Side-chain swaps in a nanobody against a PF13031 family protein

The target is a PF13031 family protein from Bacteriovoracales: MTFRQITNVQKDINDNIIGVCNSGNYWSPRRATEVISDIKSGNYDYFVNVNGKKVDVLVKSNGGSEYLTTAPDNYSSNNLDNLPPC

The starting nanobody, numbered sequentially along its chain, is: QVQLVESGGGLVQAGGSLKVSCAASGRISGYGIMAWFRQAPGKEREFVSGIDYDGSTKYADSVKGRFTISRDNTKNTVSLQMDSLKPEDTAVYYCAANRVYYDDFSGPSIYDYWGQGTQVTVSS

Predicted structure:
């Protein structure tokens, strides 16, 4: 199981996360749909760094739509939204 | 490959206690939801208890106050402590999991990974 850090996100015009990246890594950039597939299959796990701690990236389902999120913390319900753009 | 393996089942007298455990391959924190289901002979599989990534728990009404679900990320296990057992609790108990997080996780169709089951028998 490979654990991959996301440092930046790509958003569409509606602010939906459509991609993730960590410059210098062979897998980067990667489409959000591919990251969702990776997590669901268990092939790769993803995390973000929040104040020096690794926070797992999760897939959440709401009304049949799947999206990337993180566990809630003291600052945000989705720490991915706070990452700088790719 | 995700694998779930249950243990701790057995025979116990009514009023007794038993703990069943589920060992998951990989990181337990990578599972959005985990749950216990049970199936008695001739009956459909039913939700018993579940726990999500954040530690929020749910229980079927028939087991509230008697059963306690817990997760131990250091042992990579999810456990169900069953107290005040009744003969109607007799069933095969299955561990189930999904890497996708759902707010309502009581339905069996949302779980992608299942264990082989462990038999719990409560004699009167």
């Amino acid at each position: 199981m490979t654990f991959r850090q996301i440092t930046n996100v790509q958003k569409d015009i509606n602010d939906n996360i459509i991609g993730v990246c960590n410059s210098g890594n062979y897998w980067s950039p990667r489409r959000a749909t591919e990251v969702i597939s990776d997590i669901k299959s268990g092939n790769y796990d993803y995390f973000v760094n929040v104040n020096g701690k690794k926070v797992d990236v999760l897939v959440k389902s709401n009304g049949g739509s799947e999206y990337l999120t993180t566990a809630p913390d003291n600052y945000s319900s989705n720490n991915l939204d706070n990452l700088p753009p790719c | 490959q995700v694998q779930l393996v249950e243990s701790g089942g057995g025979l116990v007298q009514a009023g007794g206690s038993l703990k069943v455990s589920c060992a998951a391959s990989g990181r337990i924190s990578g599972y959005g939801i985990m749950a216990w289901f049970r199936q008695a002979p001739g009956k459909e599989r039913e939700f018993v208890s579940g726990i999500d990534y954040d530690g929020s728990t749910k229980y079927a009404d028939s087991v509230k106050g008697r059963f306690t679900i817990s997760r131990d990320n250091t042992k990579n296990t999810v456990s169900l402590q069953m107290d005040s057992l009744k003969p109607e609790d007799t069933a095969v108990y299955y561990c189930a999991a999904n890497r996708v997080y759902y707010d309502d996780f009581s339905g069996p169709s949302i779980y992608d990974y299942w264990g082989q089951g462990t038999q719990v028998t409560v004699s009167s």

Every structure and binding outcome here comes from prediction, and nothing has been measured.

Problem 1. What does the swap D54Y, in the binder's CDR2 loop, do to the starting design?

Solution. Computed binding holds level, so the start remains the parent sequence, on which the next trial builds. The aspartate only grazes target A71 and P72, while tyrosine rests against L58 and P72 and hydrogen-bonds to the T70 backbone. These added contacts bring no evident gain.

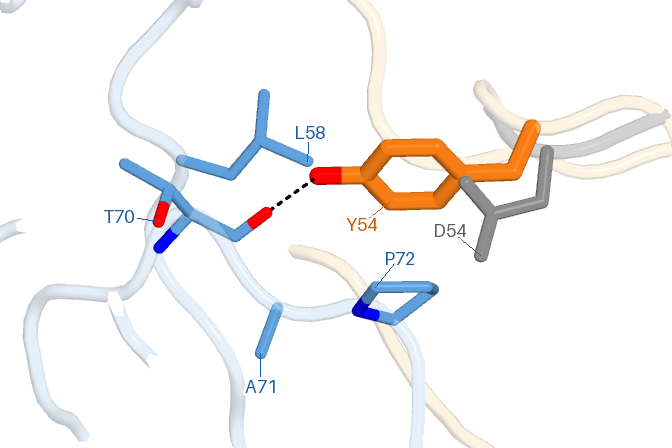
D54Y beside target L58, T70, A71 and P72, with the old side chain gray, the new one orange and target residues blue. Throughout, dashed lines are the polar contacts of just the one model drawn; a bond that most other predictions lack is treated as absent in the text.

Problem 2. How does V100H+D103Y, in CDR3, compare with the parent sequence?

Solution. It ranks worse. Binder V100 nestles against target K40, V59 and S61, and D103 forms a salt bridge with target K60. The variant cannot be placed reliably, so crowding by histidine and loss of the charge pair are only possible causes.

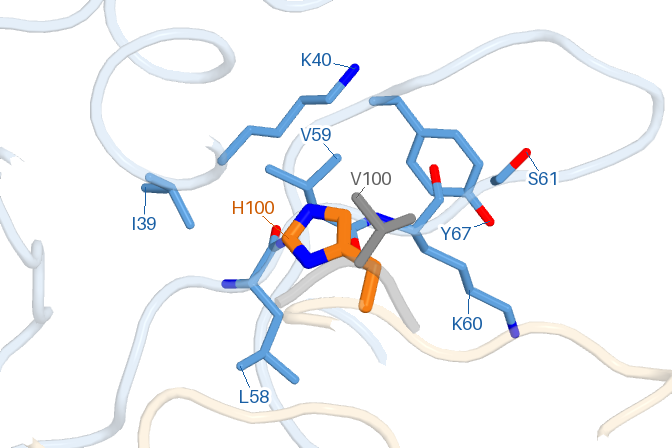
V100H, overlaid on the parent sequence's pose, near target K40, V59, K60 and S61.

Problem 3. What happens with D54Y+V100D, spanning CDR2 and CDR3?

Solution. Computed binding goes down, and the model finds no dependable pose. Since D54Y alone is neutral, V100D is the likely cause. A charged group probably pays a price for shedding water in valine's snug site.

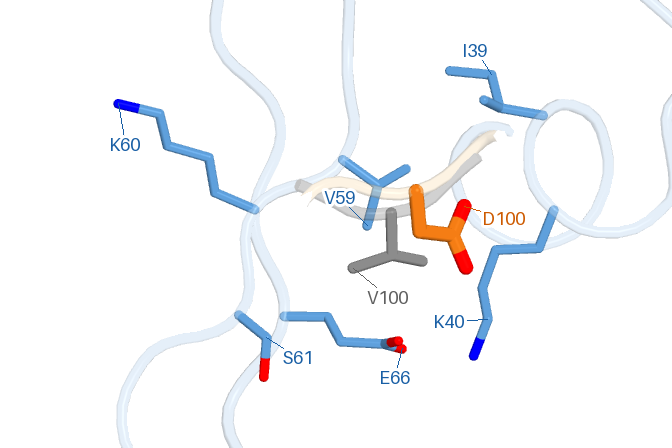
V100D among target K40, V59, S61 and E66.

Problem 4. How does the CDR3 pair Y101L+Y113W fare?

Solution. It ranks better and becomes the parent sequence. Leucine keeps tyrosine's backbone hydrogen bonds to target V59 and S61 and its contact with K60. At binder position 113, a hydrogen bond to the target K40 backbone gives way to contact with S41. Binder I28 replaces R99 against target G42, and D103 loses its salt bridge. These mixed changes single out neither swap.

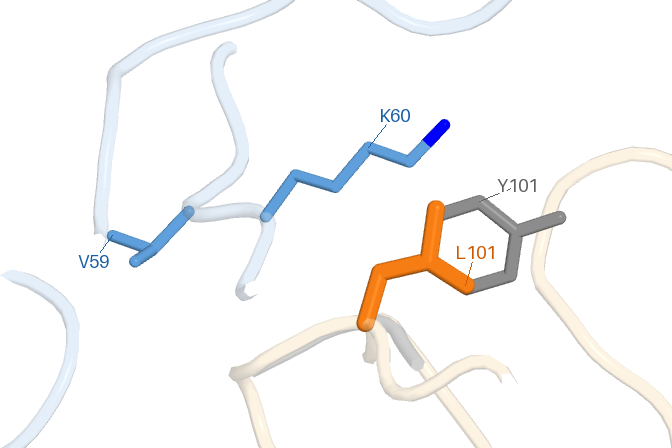
Y101L beside target V59 and K60.

Problem 5. What follows from G30D+Y53W, in CDR1 and CDR2?

Solution. The variant ranks worse. Binder G30 lies just within reach of target D56 and L58, and Y53 leans on target L58 and A71. An aspartate near D56 could be repelled, but the new pose is too uncertain to assign blame.

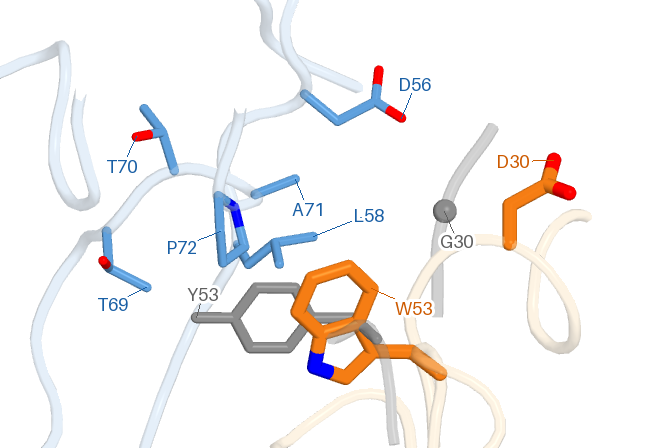
G30D+Y53W near target D56, L58, A71 and P72.

Problem 6. What is the effect of R99F in CDR3?

Solution. Computed binding goes up, and the swap is carried forward. Arginine touches target I39, hydrogen-bonds to its backbone and pairs with D45. Phenylalanine instead lies against I39 and G42, suggesting that nonpolar contact can stand in for those polar bonds. Elsewhere, binder D103 regains target K60, while binder I28 loses target G42 and S29 loses its hydrogen bond to target D56.

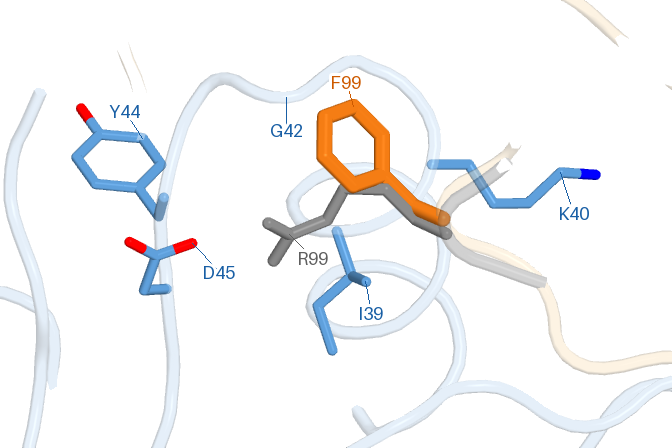
R99F with target I39, K40, G42 and D45.

Problem 7. Where does L101Q+W113K, both in CDR3, rank?

Solution. It ranks worse than the parent sequence. Glutamine preserves the backbone hydrogen bonds but gives up the contacts leucine now makes with target L58 and K60, and binder F99 loses target I39. Position 113 only brushes the target with either residue. Lost nonpolar contact at 101 is a plausible cause, though the trial does not isolate it.

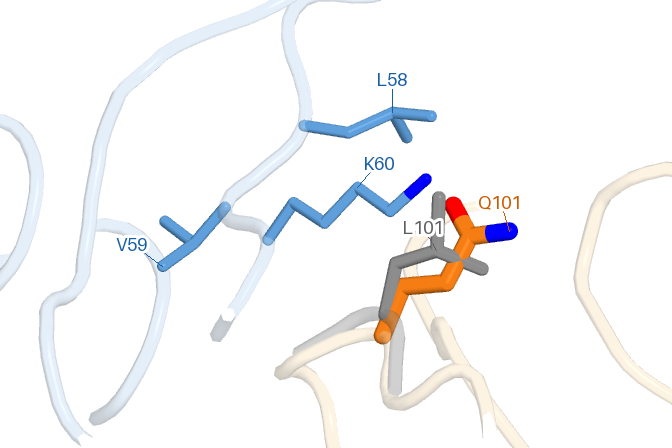
L101Q beside target L58, V59 and K60.

Problem 8. Does R27H+S29N, in CDR1, change computed binding?

Solution. Not appreciably, and the parent sequence stays. Arginine's contact with target M1 and salt bridge to D45 give way to a histidine that touches G42 and hydrogen-bonds to D45. Asparagine keeps serine's hydrogen bond to D45 and also reaches target D56. This acidic patch seems to accept several polar partners.

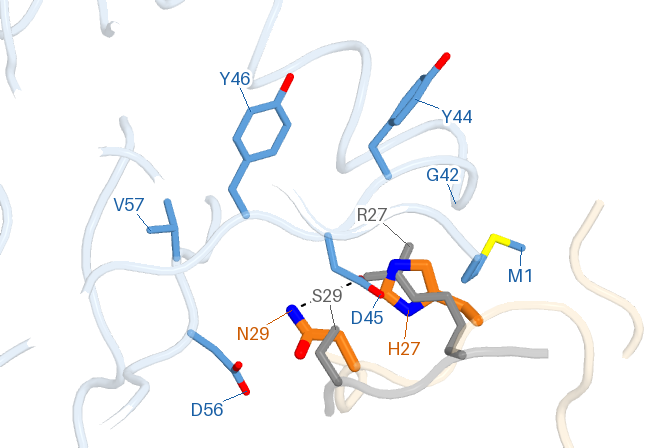
R27H+S29N near target M1, G42, D45 and D56.

Problem 9. What does Y31K do in CDR1?

Solution. Computed binding rises, so K31 joins the parent sequence. Tyrosine has no consistent target contact, whereas lysine lies against target D45 and forms a salt bridge with it. The pose also shifts: binder Q1 gains backbone hydrogen bonds with target S41 and N43, binder Y53 loses a hydrogen bond to target D56, and D54 leaves target P72. The gain may reflect both the charge pair and the repositioning.

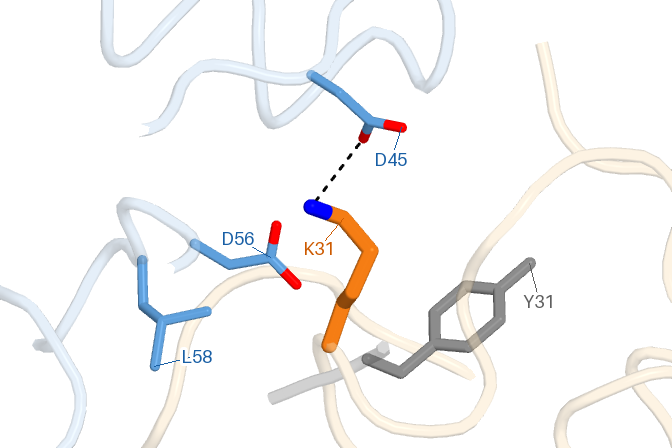
Y31K with target D45, D56 and L58.

Problem 10. How does R27Y+Y53F, in CDR1 and CDR2, compare?

Solution. It ranks about the same and is not kept. Binder position 27 trades its salt bridge to target D45 for contact with M1. The ring at 53 stays on target L58 and exchanges A71 for P72. Neither the arginine's charge nor the Y53 hydroxyl appears essential, although the swaps could offset each other.

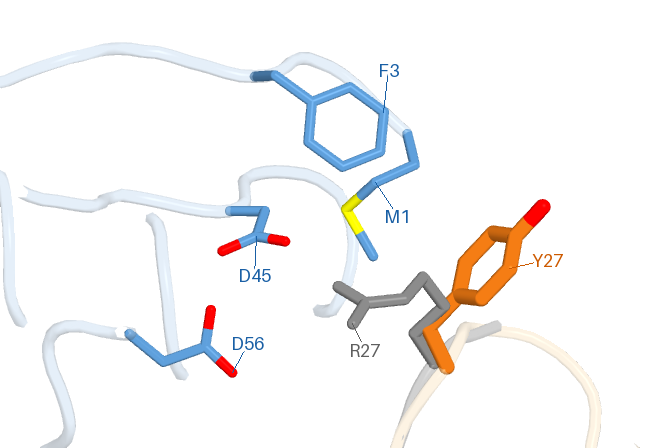
R27Y near target M1, F3, D45 and D56.

Problem 11. What comes of F99R+W113Y, which restores two starting residues in CDR3?

Solution. Computed binding is about level, leaving the parent sequence unchanged. Arginine covers target I39, K40 and G42 as phenylalanine does, and bonds to D45 and the I39 backbone. Tyrosine hydrogen-bonds to the target K40 backbone. Binder K31 loses its own bridge to D45, so the two positive side chains may be competing for one partner.

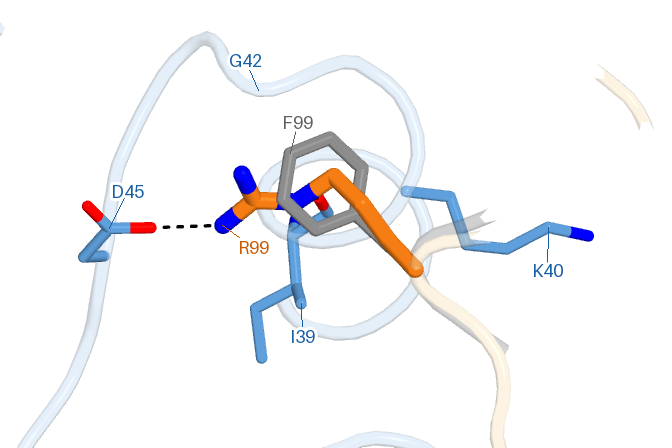
F99R with target I39, K40, G42 and D45.

Problem 12. How does the CDR2 swap D54V fare?

Solution. It ranks worse. Aspartate has no lasting contact here, and valine reaches target P72. Meanwhile binder Q1 loses its backbone bond to target S41, and K31 fits less closely against target D45. Those distant losses may outweigh the local gain.

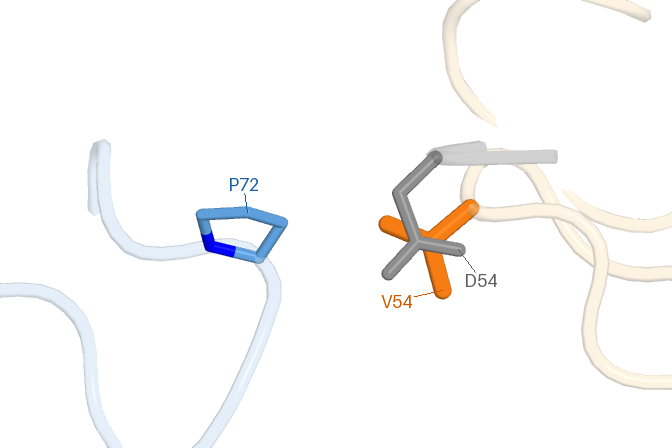
D54V beside target P72.

Problem 13. What is the result of L101G in CDR3?

Solution. Computed binding goes down sharply. The backbone hydrogen bonds to target V59 and S61 survive, but glycine has no side chain to lay across L58 and K60. Binder Q1 and K31 also lose contacts. Backbone pairing alone appears insufficient, and glycine may also loosen the loop.

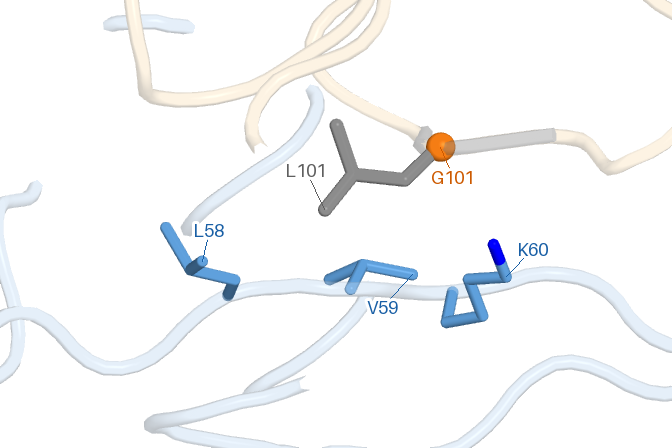
L101G beside target L58, V59 and K60.

Problem 14. Where does K31T+L101R, in CDR1 and CDR3, rank?

Solution. It ranks far worse, with no trustworthy placement on the target. Threonine cannot reproduce lysine's salt bridge to target D45, and arginine brings positive charge to where leucine meets target L58 and the positive K60. Either swap, or both, could be responsible.

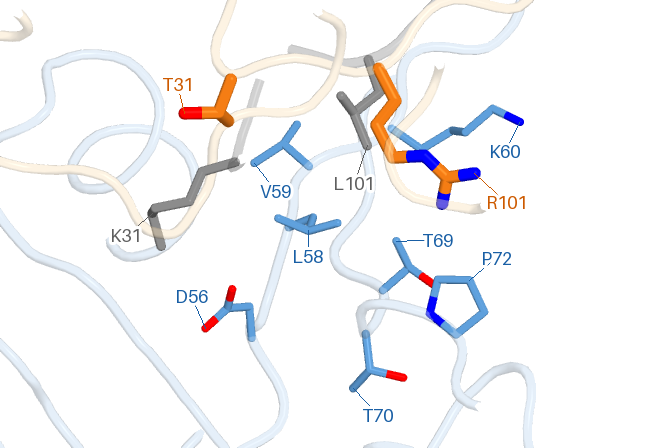
K31T+L101R near target D56, L58, K60 and P72.

Problem 15. What happens with R27K+Y102P, in CDR1 and CDR3?

Solution. Computed binding falls. Despite having the same charge, lysine loses arginine's bridge to target D45 and only skims M1. Proline replaces tyrosine's contact with target S61 with a backbone hydrogen bond to K60. Binder K31 also ends up near target K54, a like charge. Any of these might contribute.

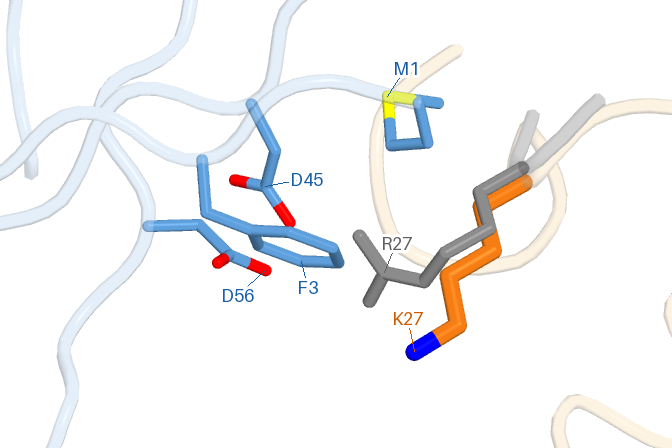
R27K near target M1, F3, D45 and D56.

Problem 16. How does Y53W+W113Y, in CDR2 and CDR3, compare with the parent sequence?

Solution. It ranks better, and both swaps are kept. Tryptophan at 53 spans target L58 and P72 in place of L58 and A71, and binder L101 reaches P72 too. At 113, a glancing contact becomes hydrogen bonding to the target backbone at K40 and S41. Both changes look useful, but neither is tested alone. The result hints that G30D is the liability in trial 5, though the backgrounds differ.

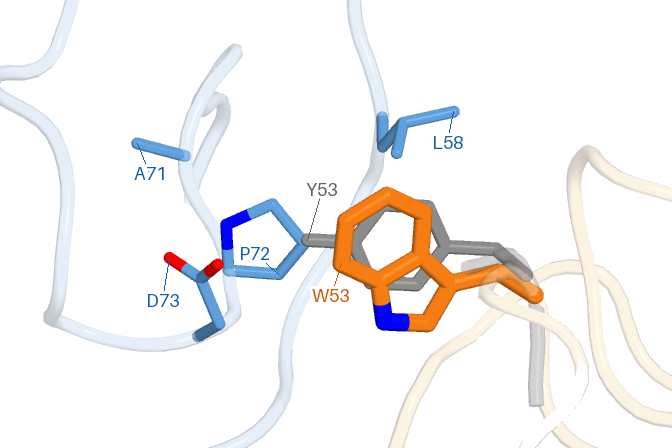
Y53W with target L58, A71, P72 and D73.

Problem 17. What does L101E do in CDR3?

Solution. Computed binding drops steeply. Glutamate keeps the backbone hydrogen bonds and still touches target K60, but loses L58 and P72. Binder D103 loses its bridge to K60, and Q1 its bond to target S41. Even beside a lysine, this site seems to prefer nonpolar bulk to negative charge.

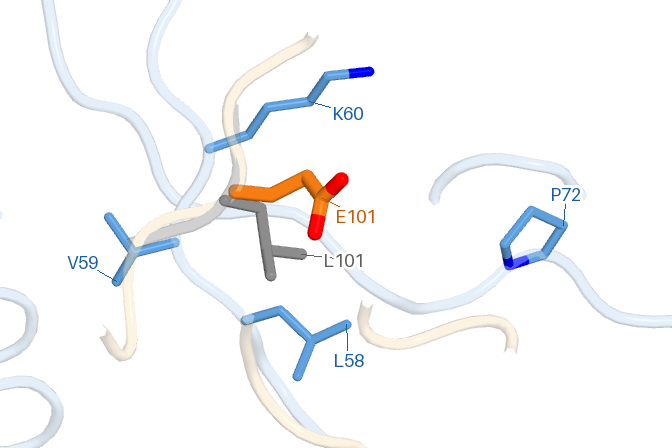
L101E beside target L58, V59, K60 and P72.

The best design comes from trial 16. It differs from the start by Y31K+Y53W+R99F+Y101L, ranks far better, and has a confidently predicted interface.

Its sequence is: QVQLVESGGGLVQAGGSLKVSCAASGRISGKGIMAWFRQAPGKEREFVSGIDWDGSTKYADSVKGRFTISRDNTKNTVSLQMDSLKPEDTAVYYCAANFVLYDDFSGPSIYDYWGQGTQVTVSS

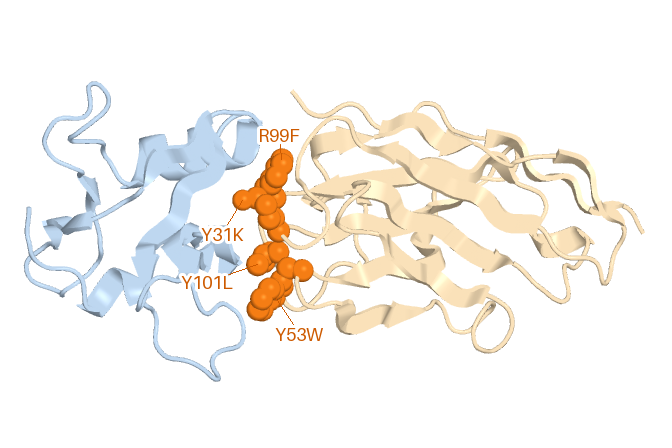
The whole final complex, with the target pale blue, the binder pale orange and the side chains that differ from the start as orange spheres.

The predictions favor a binder whose CDR3 pairs its backbone with the target strand at V59 and S61 and supports that pairing with nonpolar side chains. The clearest preference is leucine at binder position 101, covering target L58, K60 and P72. Around it, the favored binder has a compact valine at 100, tyrosine at 102 against target S61, and aspartate at 103 facing target K60.

On the flanks, the predictions favor an aromatic ring at binder position 53 over target L58 and P72, and phenylalanine at 99 against target I39, K40 and G42, although arginine there does comparably when it comes with Y113. That tyrosine bonds to the target backbone at the end of a helix. Target D45 is well served by positive partners in CDR1, lysine at 31 and arginine at 27, with 27 tolerating some substitutes.

The predictions disfavor glycine or glutamate at binder position 101. Less certainly, because the evidence comes from paired swaps, they also disfavor glutamine or arginine there, histidine or aspartate at 100, aspartate at 30 and proline at 102. Added contact from position 54 brings no computed benefit.